# Reading a minibinder interface on a DUF1795 protein

The target is a DUF1795 domain-containing protein from a candidate division Zixibacteria bacterium.

Target sequence: MVETNNQFVLRLPEGWEDQTAYTFMGPEVNGQRHMLNLVIDRNLSDTDLREFALDRIQPLQDALAGIETLKEEERSLPSGVAAYEWVYKWVPAPGQVIFKKNLYLIIGKQGYTFAATFTKQTFKTIGVEVDRMIESFVPGE

Starting binder, 63 residues in three helices: MNRVLRYLRRLVRKVRRAKGSPEFEEAARKLLKILRIVAPEMDLPTQRKIKELEDEVYELMRQ

Modelled complex:
């Protein structure tokens, strides 16, 4: 494994919002590009992990046709950090099934959303790699 | 994908119809949050189309 190095500081004037998100590109298997997205919500006013996760899950349940939750639970990462895990599948078109693994965590007042996409064939292989990537997460400072 | 975009476009139209009302700013902010939550779950072509919807909402907020 190779560590990412995303260290920088920018000063943002009043009225500018930090909308930083990361995309990590993985392999293409059978025409499907795999990736892990990380979205950061800064300065949370409420740090309840379950509410943070459900607030982000509900819009997806409203928007995605054929969505089916496969797993939804709070668990501890090996680091001891509490996380909320949501695994689902959805059917964007007939004959196409997409598997998703989302993980939500809060450290301090920062909320982190990991979202990864798989096929049925890659869920247990690339999905294990993604679990290891997420478990390696250490927030800057 | 077409169904997700159709749903999101319907939400944009609802926010556009609220322009000039006291509810508009909150509705627009809620929709921007929805777009930002949904986009990373989609394929790249759909993400680009969602970005166009975000731009539409920002334009409405500037008027």
């Amino acid at each position: 494994m190779v560590e990412t190095n995303n260290q920088f500081v920018l000063r943002l004037p009043e009225g500018w919002e930090d909308q930083t998100a990361y995309t990590f590109m993985g392999p293409e298997v059978n025409g499907q590009r795999h990736m892990l997205n990380l979205v950061i919500d800064r300065n949370l006013s409420d740090t309840d992990l379950r509410e943070f996760a459900l607030d982000r899950i509900q819009p997806l349940q409203d928007a995605l046709a054929g969505i089916e939750t496969l797993k939804e639970e709070e668990r501890s990462l090996p680091s001891g950090v509490a996380a909320y895990e949501w695994v689902y599948k959805w059917v964007p078109a007939p004959g196409q099934v997409i598997f998703k693994k989302n993980l939500y965590l809060i450290i301090g007042k920062q909320g982190y959303t990991f979202a990864a996409t798989f096929t049925k064939q890659t869920f247990k292989t690339i999905g294990v790699e993604v679990d290891r990537m997420i478990e390696s997460f250490v927030p800057g400072e | 994908m077409n169904r997700v975009l159709r749903y999101l476009r319907r939400l944009v139209r609802k926010v556009r119809r609220a322009k000039g009302s006291p509810e508009f700013e909150e509705a627009a902010r809620k929709l921007l949050k929805i777009l930002r939550i949904v986009a990373p779950e989609m394929d790249l072509p759909t993400q680009r189309k969602i970005k166009e919807l975000e731009d539409e909402v920002y334009e409405l907020m500037r008027q």

The site spans a helical stretch of the target and the strands beside it. Target P59, L60, A63 and L64 form a nonpolar surface that continues onto W90, with charged D55 and R56 at one end. The target's strands supply polar groups at T23, N37, Y88, K100 and N102, and further nonpolar surface at M25, M35 and V39.

In the starting binder, I34, I37 and V38 on helix 2 cover target P59 and L60, while binder P40 and E41 reach the strands. Binder V4 and M42 rest against target L64 and W90, and binder Y7 against target D62 and A63.

Every structure and outcome here comes from computation, and none from a laboratory measurement. Each candidate is built on and compared with the working design, meaning the best one so far, and replacements always refer to the binder.

## 1. R36F + V38T

The predicted binding outcome for R36F + V38T, compared with the starting design, is a large loss. Binder R36 originally lies against target Q19, and binder V38 against target L60. The candidate cannot be placed reliably, so its new contacts are unknown. Threonine would bring a hydroxyl to a nonpolar contact, and phenylalanine removes a flexible positive charge, so either could be responsible. Neither is kept.

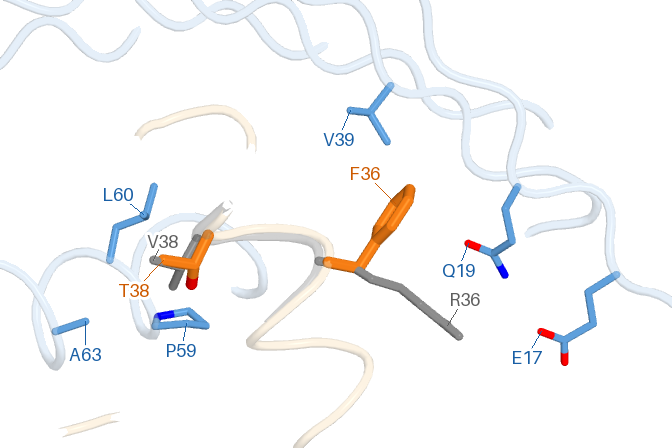
R36F + V38T laid onto the earlier pose near target Q19, V39 and L60, with old side chains gray, new ones orange and target residues blue. Each close-up shows one of several predicted models, with close polar atoms joined by dashes; the text goes by what most predictions agree on, which may be fewer bonds.

## 2. V38L + M42I

For V38L + M42I, the computed effect on binding is strongly unfavorable. Before the change, binder V38 meets target L60, and binder M42, in the loop after helix 2, meets target L64 and W90. Afterward, no dependable bound arrangement emerges. Both replacements remain hydrophobic, which suggests a problem of shape: leucine is larger than valine, and isoleucine branches near the backbone where methionine is slender. The starting design stays.

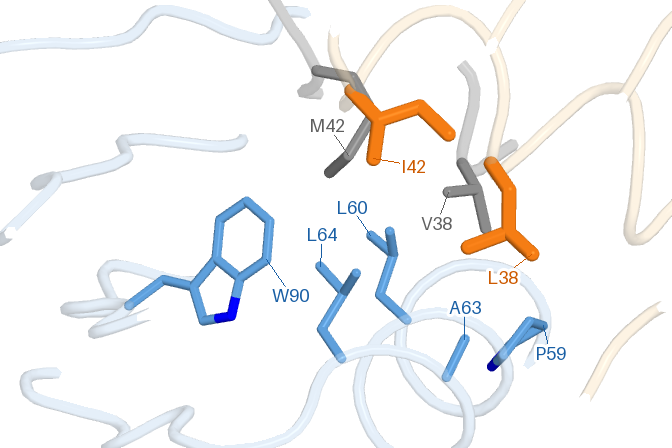
V38L + M42I beside target L60, L64 and W90.

## 3. M1E + E23A

M1E + E23A is expected to leave binding about as it is. Binder M1 touches target W90, and glutamate gives up that contact. Binder position 23, on helix 2, has no lasting partner in either form. Elsewhere, binder L44 settles against target M25. The terminal methionine's contact may be dispensable, or the new contact may offset its loss. The candidate is set aside.

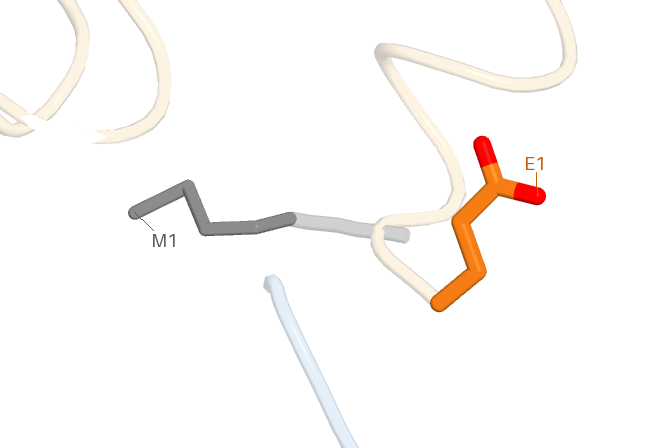
M1E, with the old binder laid onto the new pose and no target residue near enough to draw.

## 4. P40G + E41N

With P40G + E41N, the binder is predicted to bind the target more readily. At the end of helix 2, glycine gives up proline's packing against target N37 and V39 but keeps the backbone hydrogen bond to target N37. Asparagine loses glutamate's salt bridge to target K100 and hydrogen bond to target Y88. It still touches target L60 and hydrogen-bonds to target N102, and it now makes a backbone hydrogen bond with target K100. Binder M42 also gains a backbone hydrogen bond to target N37.

Glycine and asparagine both accept backbone angles that are awkward for most residues, so they may let this turn fit the strands better, though their contributions cannot be separated. Notice that a design can lose a salt bridge and still come out ahead. Both replacements enter the working design.

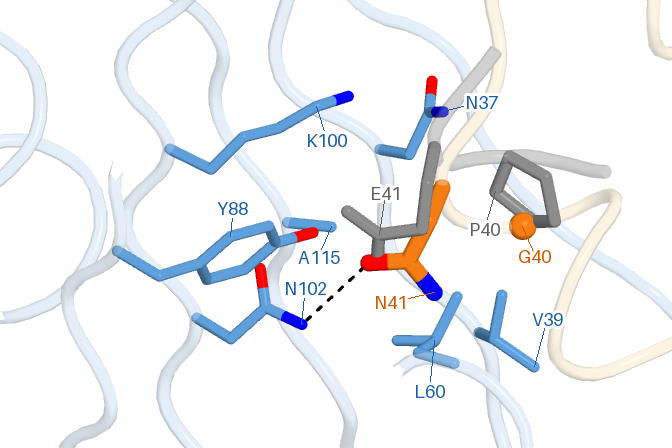
P40G + E41N among target N37, L60, Y88, K100 and N102.

## 5. R3L + M42F

Under R3L + M42F, modelled binding holds steady against the working design. On helix 1, leucine drops the hydrogen bond from binder R3 to the backbone of target P92. Binder F42 does what methionine does, lying against target L64 and W90 and keeping the backbone hydrogen bond to target N37. This spot seems to have room for an aromatic ring, without an evident benefit. Neither replacement is adopted.

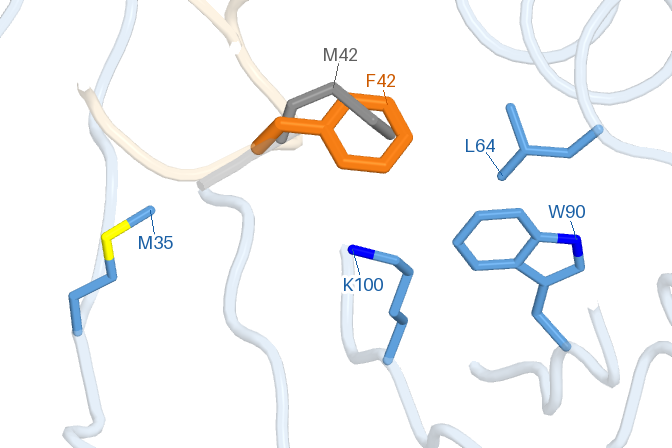
M42F with target M35, L64, W90 and K100.

## 6. N41F + Y58W

Against the working design, N41F + Y58W comes out as a large loss in predicted binding. Binder F41 contacts target L60, L64, Y88, W90 and K100, but asparagine's hydrogen bonds to target K100 and N102 are gone. The binder shifts: its V4 leaves target L64 and W90, and its G40 loses the bond to target N37. On helix 3, Y58W removes only a faint contact with target Q19.

A plausible reading is that the ring at binder position 41 displaces a well-fitted polar turn, so added local packing comes at a cost elsewhere. The working design is unchanged.

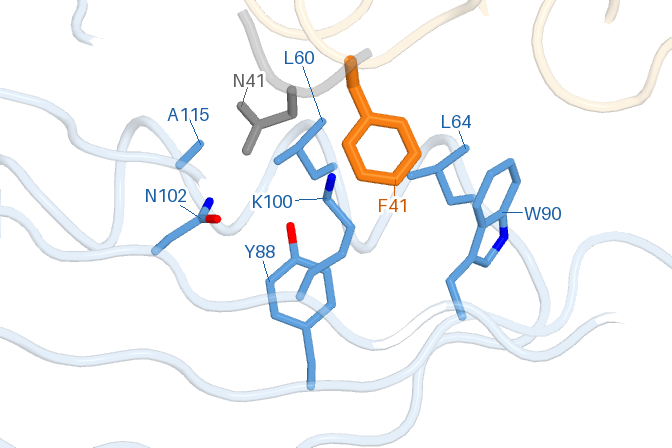
N41F surrounded by target L60, L64, Y88, W90, K100 and N102.

## 7. R36F + I37V

The modelled effect of R36F + I37V on binding is highly unfavorable. Binder position 36 trades contact with target Q19 for target V39. Binder V37 retains isoleucine's contacts with target R56 and P59 and adds target L60. These contacts do not explain so large a drop. Because R36F also appears in candidate 1, suspicion falls on it, but it has a companion each time. The pair is dropped.

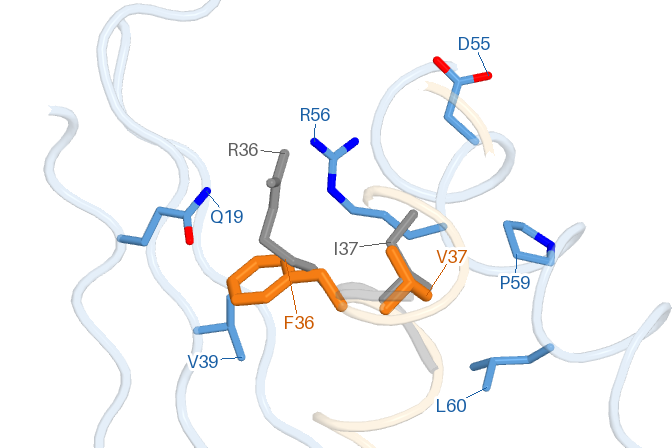
R36F + I37V near target Q19, V39, R56, P59 and L60.

## 8. R36K + Y58N

R36K + Y58N is expected to make little difference to binding. Where arginine rests against target Q19, lysine hydrogen-bonds to it and to the backbone of target I40, touches target V39 and forms a salt bridge with target D41. Binder position 58 loses its glancing contact with target Q19, while binder L44 gains packing against target T23. Lysine looks like an acceptable substitute, perhaps because it preserves charge and flexibility, yet the richer contacts bring no net advance. The working design keeps R36 and Y58.

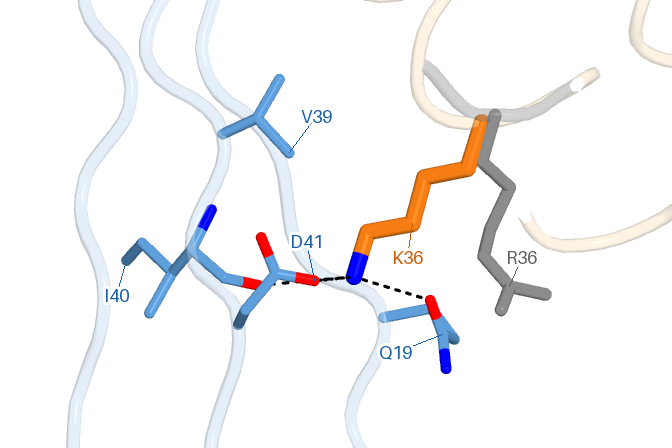
R36K alongside target Q19, V39, I40 and D41.

## 9. R3N + I37P

Carrying R3N + I37P, the binder is predicted to engage the target far less readily. Binder R3 starts with a hydrogen bond to the backbone of target P92, and binder I37 sits against target R56 and P59. The candidate has no trustworthy placement. Proline is the likelier cause, since it lacks the backbone NH that helix 2 needs, whereas candidate 5 tolerates losing binder R3. Neither change is retained.

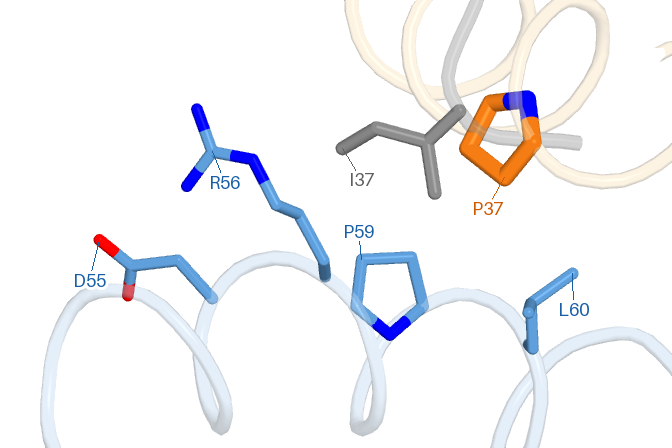
I37P with target D55, R56, P59 and L60.

## 10. I34D + L44P

With I34D + L44P, computed binding improves over the working design. Binder D34 lies against target P59, as isoleucine does before it. At the start of helix 3, binder L44 only grazes target T23, M25 and M35, whereas proline nestles against target T23 and M25. Binder D43 now meets target M35 and binder Q47 hydrogen-bonds to target T23, although binder R3 loses its bond to target P92.

Proline is often comfortable in a helix's first turn, and here it may steady the neighboring loop against the strands. Aspartate may also suit the positive charge of target R56 in the vicinity, though no salt bridge appears. Either could account for the gain, and both are carried forward.

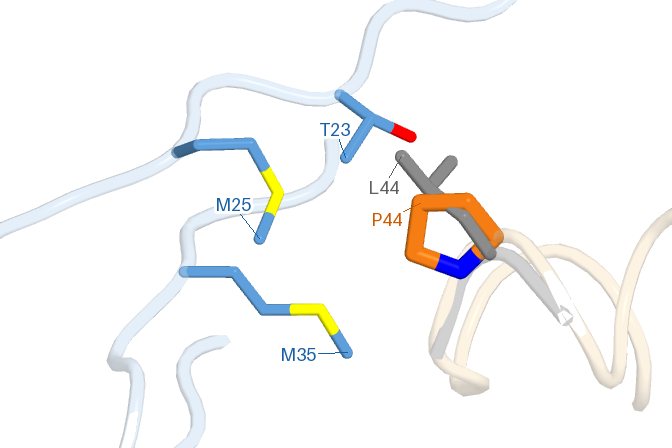
L44P next to target T23, M25 and M35.

## 11. V4I + R36Y

The predicted result for V4I + R36Y is a loss of binding relative to the working design. Binder I4 keeps valine's contacts with target L64 and W90. Tyrosine touches target Q19 and V39 but lacks the hydrogen bond that binder R36 now makes to target Q19. Binder V38 gains target P59, but binder M42 loses target L64 and W90, and binder Q47 loses its bond to target T23. Another aromatic at binder position 36 thus accompanies a decline, though isoleucine might also crowd binder M42. Both are discarded.

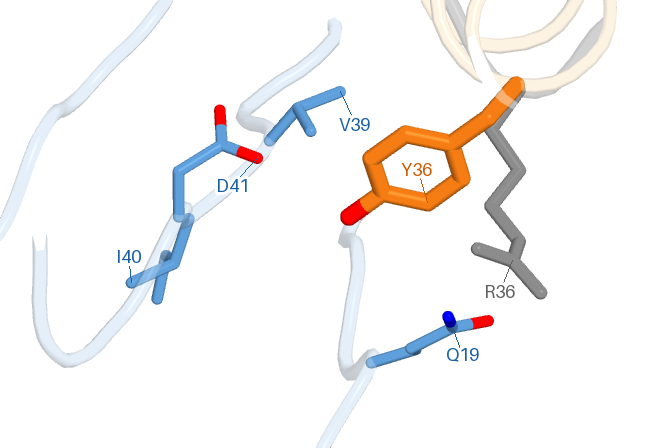
R36Y near target Q19, V39, I40 and D41.

## 12. K33E + I37V

K33E + I37V has an unfavorable computed effect on binding. Binder K33 sits near the similarly charged target R56, so reversing its charge could in principle help, but glutamate finds no stable partner. Binder V37 keeps contact with target R56 and P59. Binder V38 gains target P59, and binder Q47 loses its hydrogen bond to target T23. Valine may fill the space less well than isoleucine, which would also fit candidate 7, but neither candidate isolates it. The working design stands.

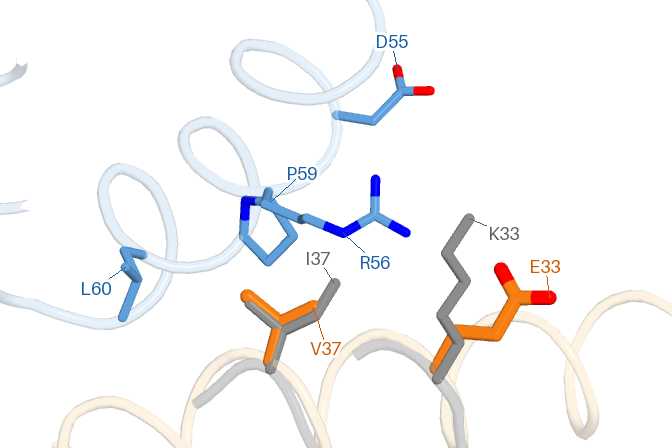
K33E + I37V beside target D55, R56, P59 and L60.

## 13. R3P + E26A

R3P + E26A is expected to leave binding essentially unchanged. Binder R3 now only brushes target A65 and P92, and proline still brushes the latter. Binder position 26, on helix 2, makes no persistent contact before or after. Proline is probably tolerated because it falls at the beginning of helix 1, on the rim of the interface. These replacements are not taken up.

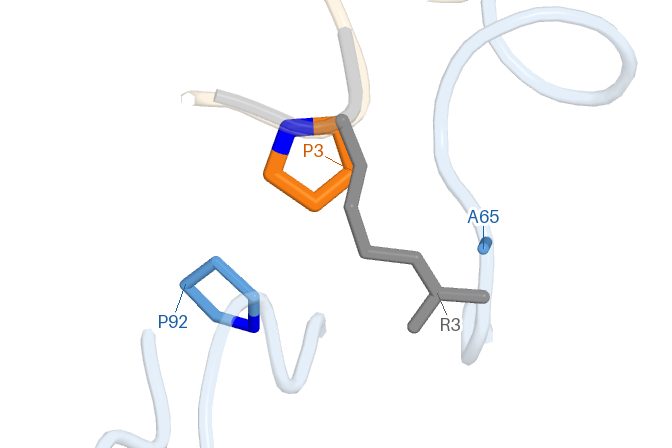
R3P with target A65 and P92.

## 14. R36E + Q47M

After R36E + Q47M, the binder is modelled as binding the target less readily. Binder position 36 loses its hydrogen bond to target Q19, and binder position 47 loses its bond to target T23. Both new side chains make only marginal contact. Binder K33 gains a salt bridge with target D41, evidently without making up the difference. The lost bonds could explain the decline, as could bringing glutamate near the acidic target D41. The pair is left behind.

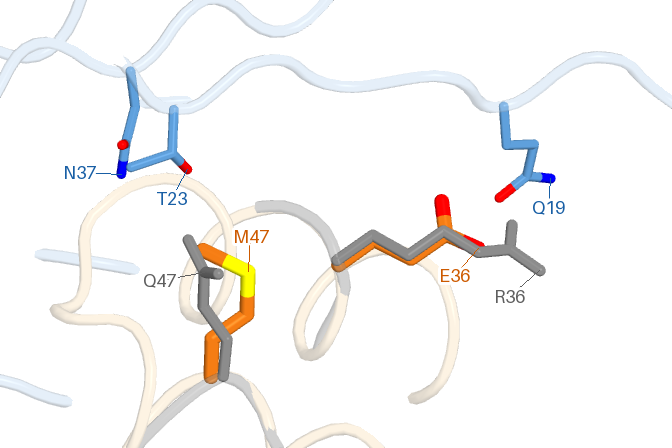
R36E + Q47M near target Q19, T23 and N37.

## 15. N2P + V4L

For N2P + V4L, predicted binding improves on the working design. Binder N2 has no regular partner, while proline lightly touches target P92. Leucine shifts binder position 4 from target L64 and W90 to target A63 and L64, and binder M1 gains contact with target P92. Proline may organize the start of helix 1, and leucine's longer reach may suit this nonpolar patch. The gain belongs to the pair, and both join the working design.

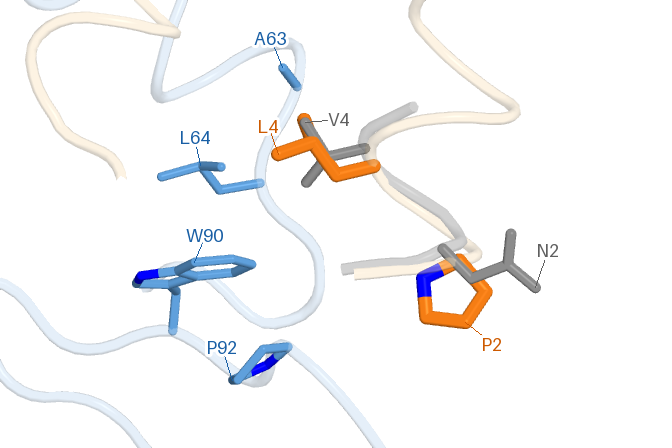
N2P + V4L beside target A63, L64, W90 and P92.

## 16. D34E + Q47E

Compared with the working design, D34E + Q47E gives a large predicted loss of binding. Beforehand, binder D34 rests against target P59, and binder Q47 by now only skims target T23 and N37. The candidate's position on the target is too uncertain to show new contacts. One replacement lengthens an acidic side chain and the other adds a negative charge at the interface, but the cause remains unresolved. Neither is kept.

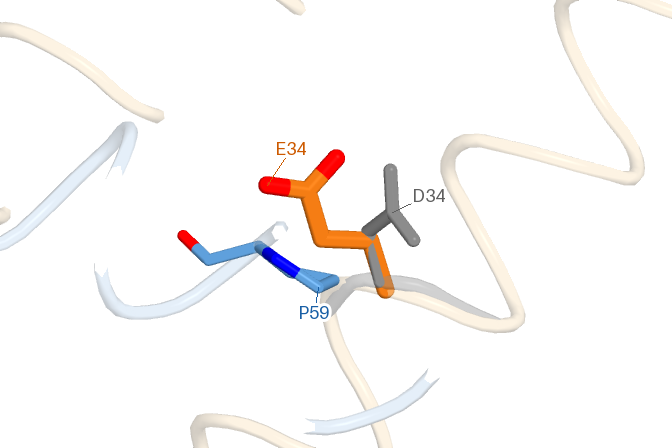
D34E laid onto the earlier pose beside target P59.

## The final design

Candidate 15 is the best overall. It carries N2P + V4L + I34D + P40G + E41N + L44P and is predicted to bind far better than the start, with a confidently modelled interface.

Final binder sequence: MPRLLRYLRRLVRKVRRAKGSPEFEEAARKLLKDLRIVAGNMDPPTQRKIKELEDEVYELMRQ

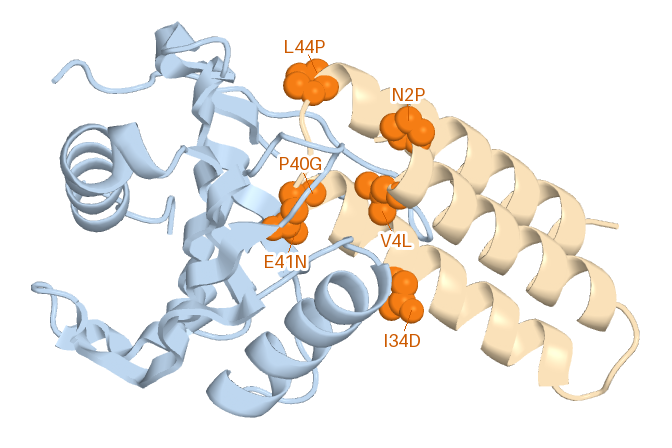
The whole final complex, with the target pale blue, the binder pale orange and side chains that differ from the start as orange spheres.

## What this target wants from a binder

The predictions favor nonpolar coverage of the target's helical stretch and W90. Binder I37 and V38 cover target P59 and L60, binder L4 and Y7 cover target D62 through L64, and binder M42 spans target L64 and W90, where phenylalanine also appears acceptable.

Against the strands, they favor a compact, hydrogen-bonding turn: binder G40, N41 and the backbone of M42 engage target N37, K100 and N102. Binder position 36 seems to suit a flexible positive side chain, arginine or lysine, near target Q19. Prolines at helix starts feature in favored pairs, binder P2 with L4 and binder P44 with D34.

The predictions argue against aromatics or glutamate at binder position 36, valine or proline at 37, threonine or leucine at 38, phenylalanine at 41, and glutamates at 34 and 47 together. Changes at binder positions 1, 3, 23, 26 and 58 can pass with little effect. Since every candidate changes two residues at once, each preference at a single position remains an inference.